# Side-chain edits in a minibinder against glycine cleavage system H protein

A lysine on a loop between two strands is the most distinctive residue of this site: in H proteins, it is the one that carries the lipoyl group. The target is the glycine cleavage system H protein from Planctomycetota, and the designs are a ranked series of variants of a 93-residue minibinder. Every structure and binding outcome here comes from computation, and none from experiment.

Target sequence: MSEPLSFMMGQFKAIIPTDRQYCARHMWLQQTEPNVFKVGFTSYSVRLLQDVYFLEWTIDPGTTVKDRQEIGEVESAKAVSSMYTPCAGEILEFNEALLNDPAGINADNYGDGWLYLLKTMEPLLTPEEYVKVLEDGWDETQRTIKGQMN

Starting binder: HHRHFSEGESEHRRRRKAELDQIFDAFRRNTPNGIDLNDPEDVRRMTAEEALELLRGTPPDFITSVLIRLFVNFYDDLSLEAREILQYHAARI

Modelled complex:
Amino acid sequence: MSEPLSFMMGQFKAIIPTDRQYCARHMWLQQTEPNVFKVGFTSYSVRLLQDVYFLEWTIDPGTTVKDRQEIGEVESAKAVSSMYTPCAGEILEFNEALLNDPAGINADNYGDGWLYLLKTMEPLLTPEEYVKVLEDGWDETQRTIKGQMN
Amino acid sequence: HHRHFSEGESEHRRRRKAELDQIFDAFRRNTPNGIDLNDPEDVRRMTAEEALELLRGTPPDFITSVLIRLFVNFYDDLSLEAREILQYHAARI
């Protein structure tokens, strides 16, 4: 197994495993069966959210969803936000363990902290493509920000 | 499907969410383009200058919530210039 990729968020190293695919809205998708994926937060999102303690879904399993469909809510020590789908598909199942204790997101976001199963045929990013998305925005930000960052 | 809240912290969470919603409403009213941060089409139209104004108009306690909401839900909708400014602030939290 090759080493995971990584992206530096300041001094924090966000690990990007190479055994799964991604979307640009900072979710990973790991295939478990043909066209069926576990979906979870990447370390980029987990670093920004910090200490997730609340998670709620507003739809039932078996729901067909569109790209960017609002399906739930997450809250952490740092933020409150709605959750949207990474792509069109069908939500098959939510991770019941997280409904009882969402701390699994913080502890093991690439493993037991998975959010739901999604059936989809939509194209997804490779790990390298996802890191490229992160890097393209970051380098330009460092060069172009003036005065506002003092 | 109905929402599930613990009784102990439900009111605190609702209050924080309402405050964040008020910040977004004020931003929509105060920008020339009427940017609704819950609408991907409006987020795409947000300029770098408007992104800076959003940050300036956001109470310090809510900067992180604003950034996370935009980045978790609207990352690829943000223009390159707006994304770059917001990513700089996100890296500092």
């Amino acid at each position: 197994m090759s080493e995971p990729l990584s992206f530096m968020m300041g001094q924090f190293k966000a690990i990007i495993p190479t055994d799964r695919q991604y979307c640009a809205r900072h979710m990973w998708l790991q295939q478990t069966e043909p066209n069926v994926f576990k979906v979870g937060f990447t370390s980029y999102s987990v670093r920004l959210l910090q200490d997730v303690y609340f998670l709620e879904w507003t739809i039932d399993p078996g729901t067909t969803v569109k790209d960017r469909q609002e399906i739930g809510e997450v809250e952490s020590a740092k933020a409150v936000s709605s959750m949207y789908t990474p792509c069109a598909g069908e939500i098959l199942e939510f991770n019941e363990a997280l409904l009882n204790d969402p701390a699994g997101i913080n502890a093991d976001n690439y493993g037991d902290g998975w959010l739901y199963l999604l059936k989809t045929m939509e194209p997804l990013l490779t790990p390298e493509e996802y890191v490229k998305v992160l890097e393209d925005g970051w380098d330009e930000t460092q060069r172009t920000i003036k005065g506002q960052m003092n | 499907h109905h929402r599930h809240f613990s009784e102990g912290e439900s009111e605190h969470r609702r209050r924080r969410k309402a405050e964040l919603d008020q910040i977004f409403d004020a931003f929509r009213r105060n920008t020339p383009n009427g940017i609704d941060l819950n609408d991907p089409e409006d987020v795409r139209r947000m300029t770098a200058e408007e992104a800076l104004e959003l940050l300036r108009g956001t109470p310090p306690d809510f900067i992180t919530s604003v950034l996370i909401r935009l980045f978790v839900n609207f990352y690829d909708d943000l223009s390159l210039e707006a994304r770059e400014i917001l990513q700089y602030h996100a890296a500092r939290i």

In the starting model, the binder's first helix lies against target strands bearing Phe54, Glu73 and Glu75. Its fourth helix runs from that lysine, Lys78, past target Leu48 to Arg25, and its fifth reaches target Trp138. Each candidate is made from the best design so far, called the baseline, and compared with it. Edits always refer to binder residues.

1. Phe5→Val changes a loop residue that rests against target Phe54. Predicted affinity is about the same, and the starting design remains the baseline. Valine still reaches Phe54, which suggests that this contact does not need an aromatic ring.

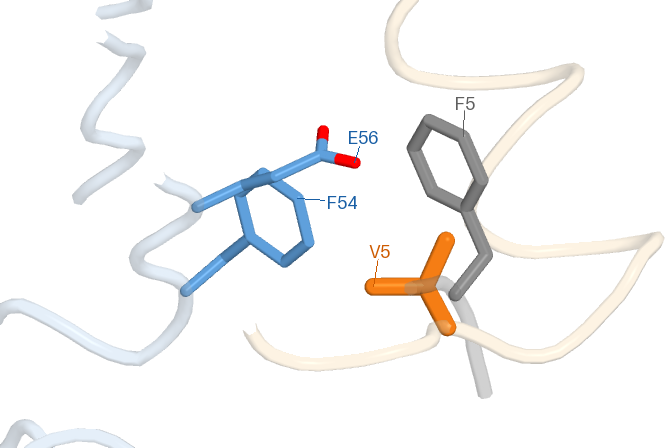
Phe5→Val near target Phe54 and Glu56, with the old side chain gray, the new one orange and target residues blue. The close-ups each come from a single predicted structure, whose polar contacts are dashed; the description keeps to bonds found in a majority of the models.

2. Arg13→His alters a first-helix residue lying against target Tyr53, Phe54 and Glu75. Predicted affinity rises sharply, making this candidate the baseline. Histidine keeps the Phe54 contact and forms hydrogen bonds to target Glu73 and Glu75. Its compact ring has nitrogens on either side, so it probably fits between these carboxylates better than the long, flexible arginine does.

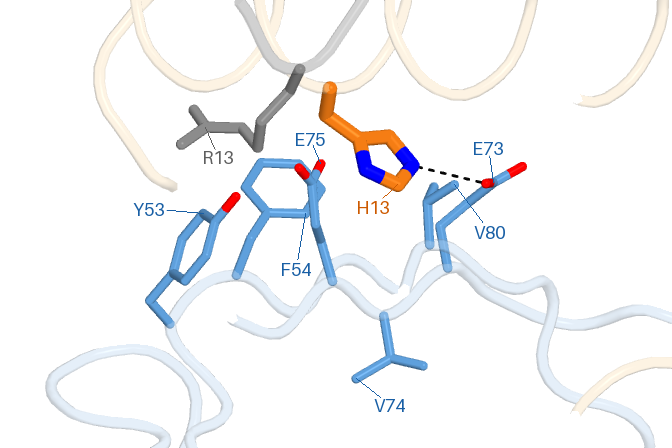
Arg13→His among target Tyr53, Phe54, Glu73 and Glu75.

3. Arg3→Asn + Arg16→Lys replaces a loop arginine that grazes target Leu99 and Asn100, and a helical one touching target Glu75 and Val80. Predicted affinity holds steady, and neither edit is kept. Asn3 meets target Glu56, while Lys16 retains only Val80. New hydrogen bonds also appear near the binder's amino terminus, a reminder that added contacts need not bring a net gain.

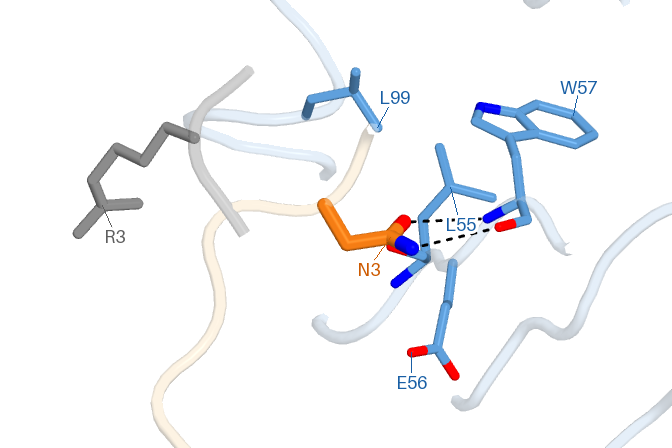
Arg3→Asn near target Glu56 and Leu99, with the old binder laid onto the new pose.

4. Glu84→Met removes a fifth-helix carboxylate that sits close to the like-charged target Glu140 and hydrogen-bonds to the backbone of target Thr141. There is no real change in predicted affinity, so the baseline stands. Methionine lies against Glu140. Relief from repulsion may be offset by the lost hydrogen bond, or the position may simply matter little.

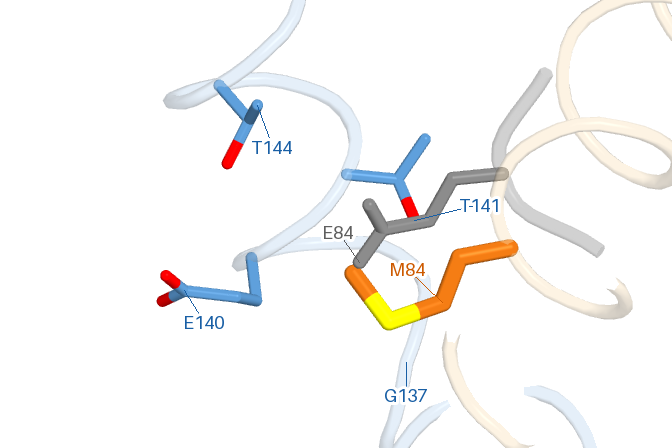
Glu84→Met beside target Glu140 and Thr141.

5. Ile68→Phe edits the fourth helix where it touches target Leu48 and Leu49. Predicted affinity rises, and the edit is carried forward. The ring keeps both leucines and extends to target Ser45 and Ser81. A larger hydrophobic side chain likely fills the space between the target's helix and strand more completely.

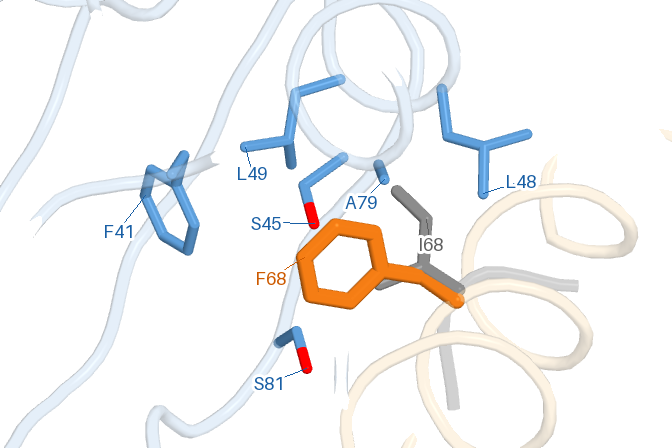
Ile68→Phe with target Ser45, Leu48, Leu49 and Ser81.

6. Ser65→Phe + Val72→Tyr makes two edits in the fourth helix. Ser65 touches target Ala79 and Val80 and hydrogen-bonds to the Val80 backbone; Val72 contacts target His26, Tyr44 and Ser45. Predicted affinity falls steeply, and the pair is discarded. Phe65 spreads along the target's Lys78 loop, trading the Val80 hydrogen bond for a backbone one to Lys78. Tyr72 moves to different target partners, Met27, Phe41, Met83 and the Tyr84 backbone. The rings may be too bulky for the original fit, though neither can be blamed separately.

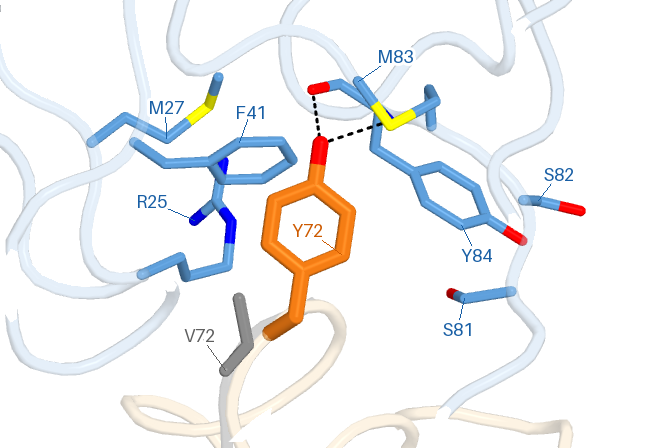
Val72→Tyr among target Met27, Phe41, Met83 and Tyr84.

7. His13→Tyr + Asp76→Glu changes the histidine bonded to target Glu73 and Glu75, and an aspartate that forms salt bridges with target Arg25 and Arg68. The result is a fall in predicted affinity, leaving the baseline in place. Glu76 preserves the salt bridges, whereas Tyr13 touches both glutamates but hydrogen-bonds only to Glu73. The missing bond is a plausible cause, but the longer acid at position 76 could also contribute.

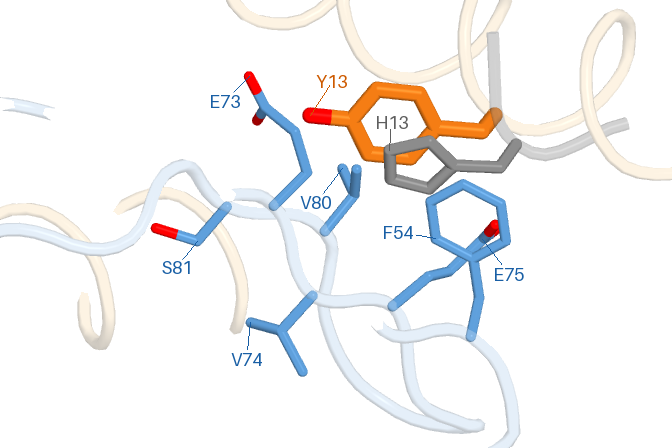
His13→Tyr beside target Phe54, Glu73, Glu75 and Val80.

8. Phe68→Pro replaces the ring that contacts target Ser45, Leu48, Leu49 and Ser81. Predicted affinity falls far below the baseline, so phenylalanine stays. Proline reaches only target Leu48 and Ala79. It probably leaves the space underfilled and, having no backbone amide hydrogen, may also distort the fourth helix.

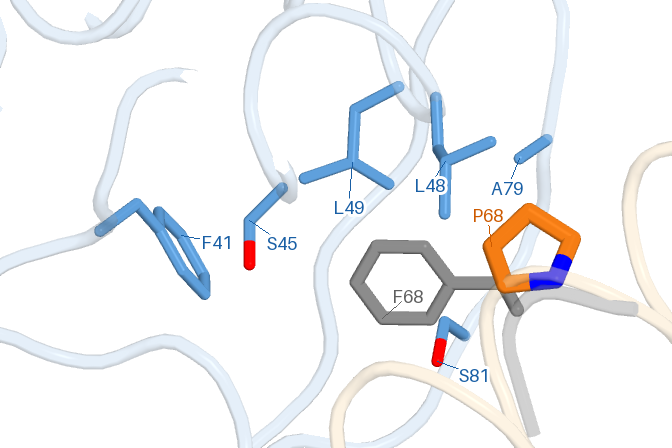
Phe68→Pro near target Leu48, Leu49 and Ala79.

9. Glu84→Gln swaps the acid near target Glu140 for a neutral amide of similar size. With predicted affinity essentially level, the edit is set aside. Glutamine only brushes target Glu140 and Thr141, and the result suggests that the neighbouring negative charges cost little.

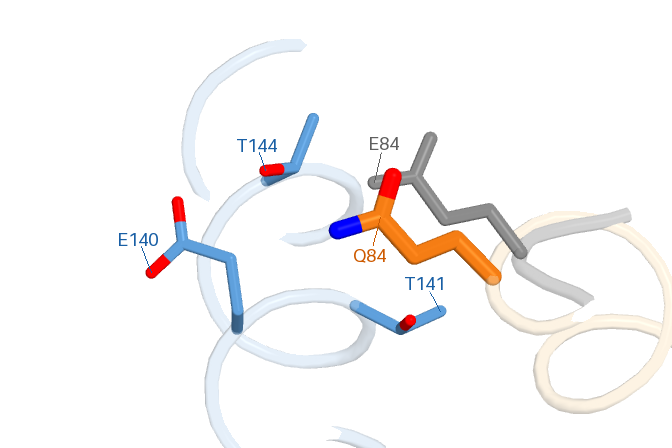
Glu84→Gln with target Glu140, Thr141 and Thr144.

10. Phe62→Pro edits a loop residue that leans on target Val80, just before the binder's fourth helix. A large fall in predicted affinity follows, and the baseline is retained. Proline makes no lasting contact with the target, and binder Lys17 also loses touch with Val80. Lost hydrophobic contact may matter, as may the constraint that proline places on the loop's backbone.

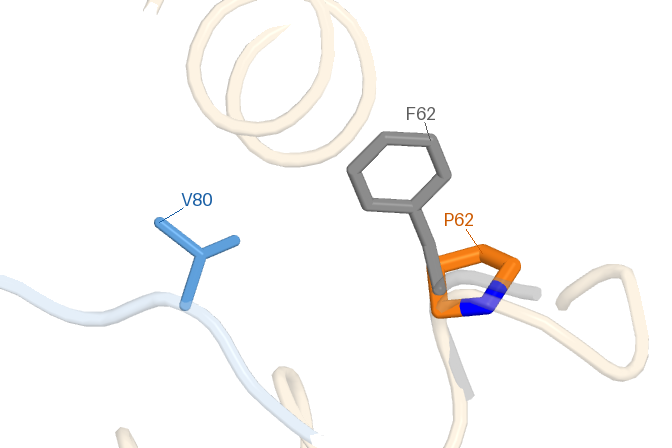
Phe62→Pro beside target Val80.

11. His12→Lys + Asp76→Trp replaces a histidine hydrogen-bonded to target Glu75 and the aspartate paired with target Arg25 and Arg68. Predicted affinity falls sharply, and neither edit goes forward. Lys12 finds no stable partner, while Trp76 touches target Ala24 and Val133 but cannot form salt bridges. Depriving the arginines of this counter-charge is a likely cost, although the candidate does not separate it from the loss at position 12.

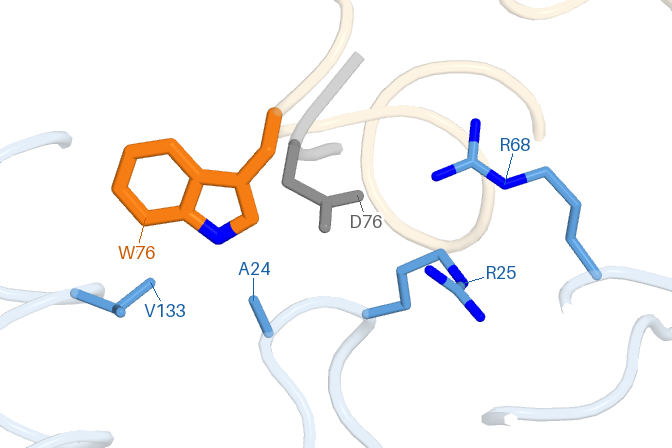
Asp76→Trp among target Ala24, Arg25, Arg68 and Val133.

12. Ser10→Val + Phe71→Leu changes a serine that scarcely reaches target Phe54 and a phenylalanine whose backbone hydrogen-bonds to target His26. Predicted affinity rises, and both edits enter the baseline. Val10 settles against Phe54, and Leu71 keeps the backbone bond while adding contact with target Tyr44. Binder Arg14 also gains salt bridges to target Glu56 and Glu73. Closer packing against the aromatic rings could explain the gain, but the share of each edit is unknown.

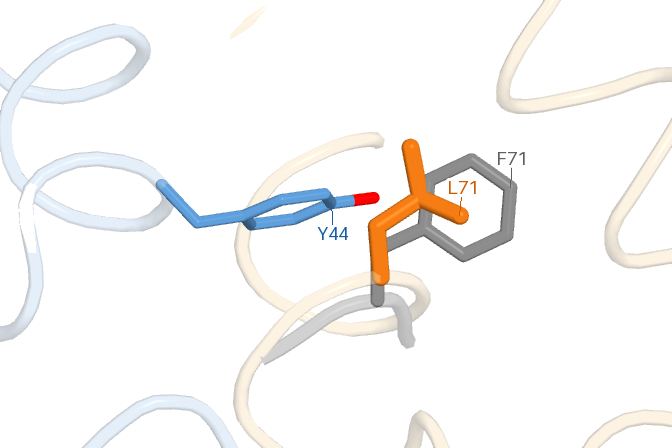
Phe71→Leu beside target Tyr44.

13. Ala91→Val enlarges a fifth-helix residue that touches target Trp138. Predicted affinity hardly moves, so alanine remains. Valine keeps Trp138 and adds target Gly10, but the backbone of binder Ile93 loses its hydrogen bond to target Arg47. These small differences may cancel.

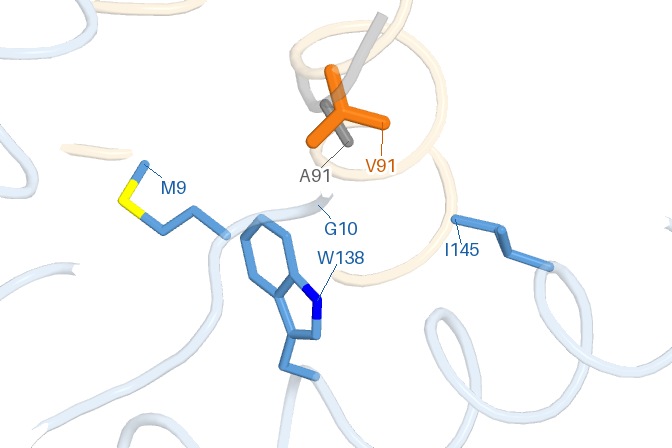
Ala91→Val near target Gly10 and Trp138.

14. His13→Lys replaces the ring that lies against target Phe54 and bonds to Glu73 and Glu75. Predicted affinity falls, and histidine is retained. Lysine touches target Tyr53, Phe54 and Glu75, as arginine does in the starting design, without the histidine's hydrogen bonds. Binder Arg14 also loses its salt bridge to Glu73. Taken with arginine and tyrosine, this suggests that hydrogen-bond geometry matters more here than positive charge.

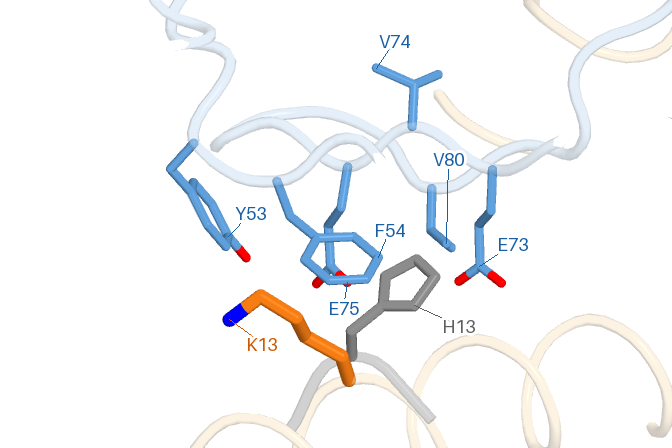
His13→Lys among target Tyr53, Phe54, Glu73 and Glu75.

15. Glu84→Gln returns on the current baseline, where the glutamate only skims target Gly137. Predicted affinity is again about unchanged, and the edit is not adopted. Glutamine now rests against target Glu140 and Thr141. Since glutamate, methionine and glutamine all fare alike, the position appears peripheral.

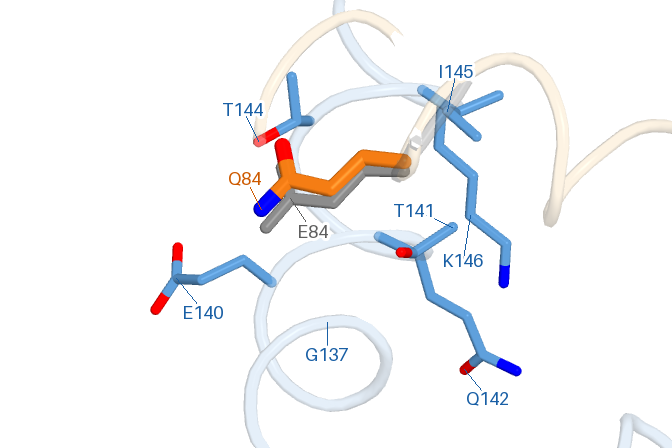
Glu84→Gln near target Gly137, Glu140 and Thr141.

16. Phe5→His puts a polar ring where phenylalanine touches target Phe54 and Pro102. The candidate roughly matches the baseline in predicted affinity and does not replace it. Histidine keeps Phe54 and exchanges the Pro102 contact for a hydrogen bond to the backbone of target Leu55. As with valine, reaching Phe54 may be enough.

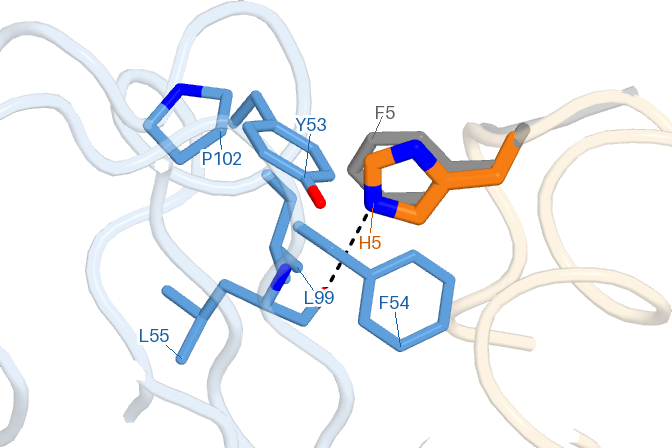
Phe5→His with target Phe54, Leu55 and Pro102.

17. His4→Tyr alters a loop residue that hydrogen-bonds to target Glu96 and touches Leu99. Predicted affinity stays level, and the baseline carries on. Tyrosine preserves these interactions and adds packing against target Glu96 and Asn100. The wider contact brings no evident benefit, perhaps because it lies at the edge of the interface.

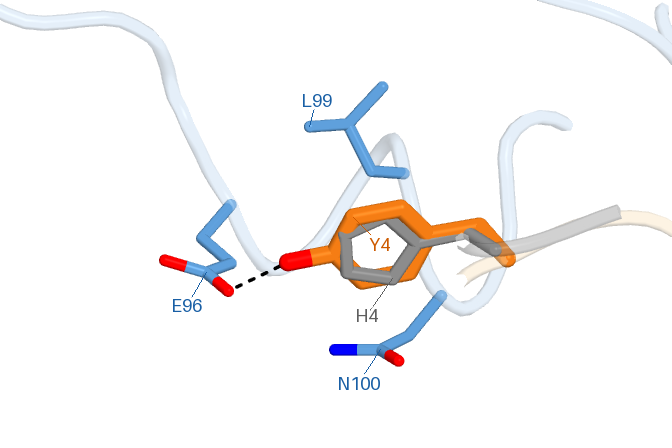
His4→Tyr beside target Glu96, Leu99 and Asn100.

18. Tyr75→Gly removes a fourth-helix side chain that contacts target His26, Val133 and Leu134. Predicted affinity shows little change, and tyrosine stays in the baseline. Glycine makes only glancing contact with target Arg25. The contacts do not explain why so large a deletion is tolerated.

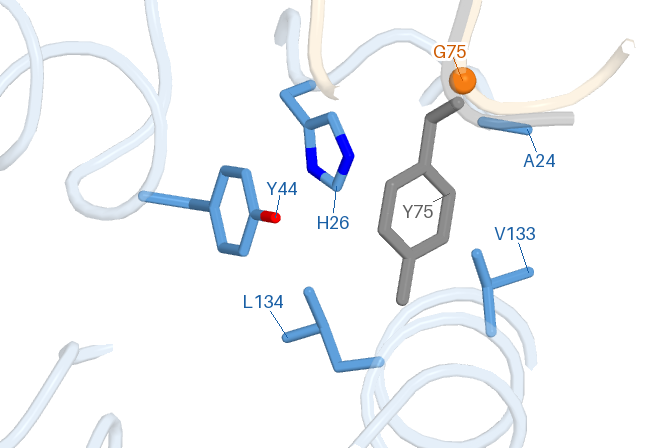
Tyr75→Gly near target His26, Val133 and Leu134.

The best design overall is candidate 12, which carries Ser10→Val + Arg13→His + Ile68→Phe + Phe71→Leu. Its predicted affinity is far above that of the start, and its interface is modelled with confidence.

Final binder: HHRHFSEGEVEHHRRRKAELDQIFDAFRRNTPNGIDLNDPEDVRRMTAEEALELLRGTPPDFITSVLFRLLVNFYDDLSLEAREILQYHAARI

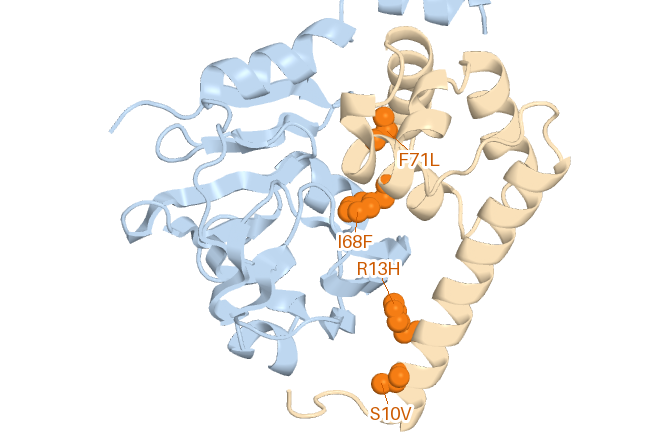
The whole final complex, with the target pale blue, the binder pale orange and side chains that differ from the start as orange spheres.

Against this target, the predictions favor a binder anchored through its first and fourth helices. The clearest preferences, each supported by single edits, are a histidine at binder position 13, bonding to target Glu73 and Glu75, and a large hydrophobic ring at 68, against target Leu48 and Leu49. Valine at 10 and leucine at 71 are favored as a pair, facing target Phe54 and Tyr44. Less directly, the paired edits support keeping an acid at 76 for target Arg25 and Arg68, and compact residues at 65 and 72.

The predictions argue against proline at binder positions 62 and 68, arginine or lysine at 13, bulky rings at 65 and 72 together, and lysine at 12 combined with tryptophan at 76. Positions 3, 4, 5, 16, 75, 84 and 91 tolerate the edits tried, so the predictions favor spending effort on shape and hydrogen-bond geometry at the anchors.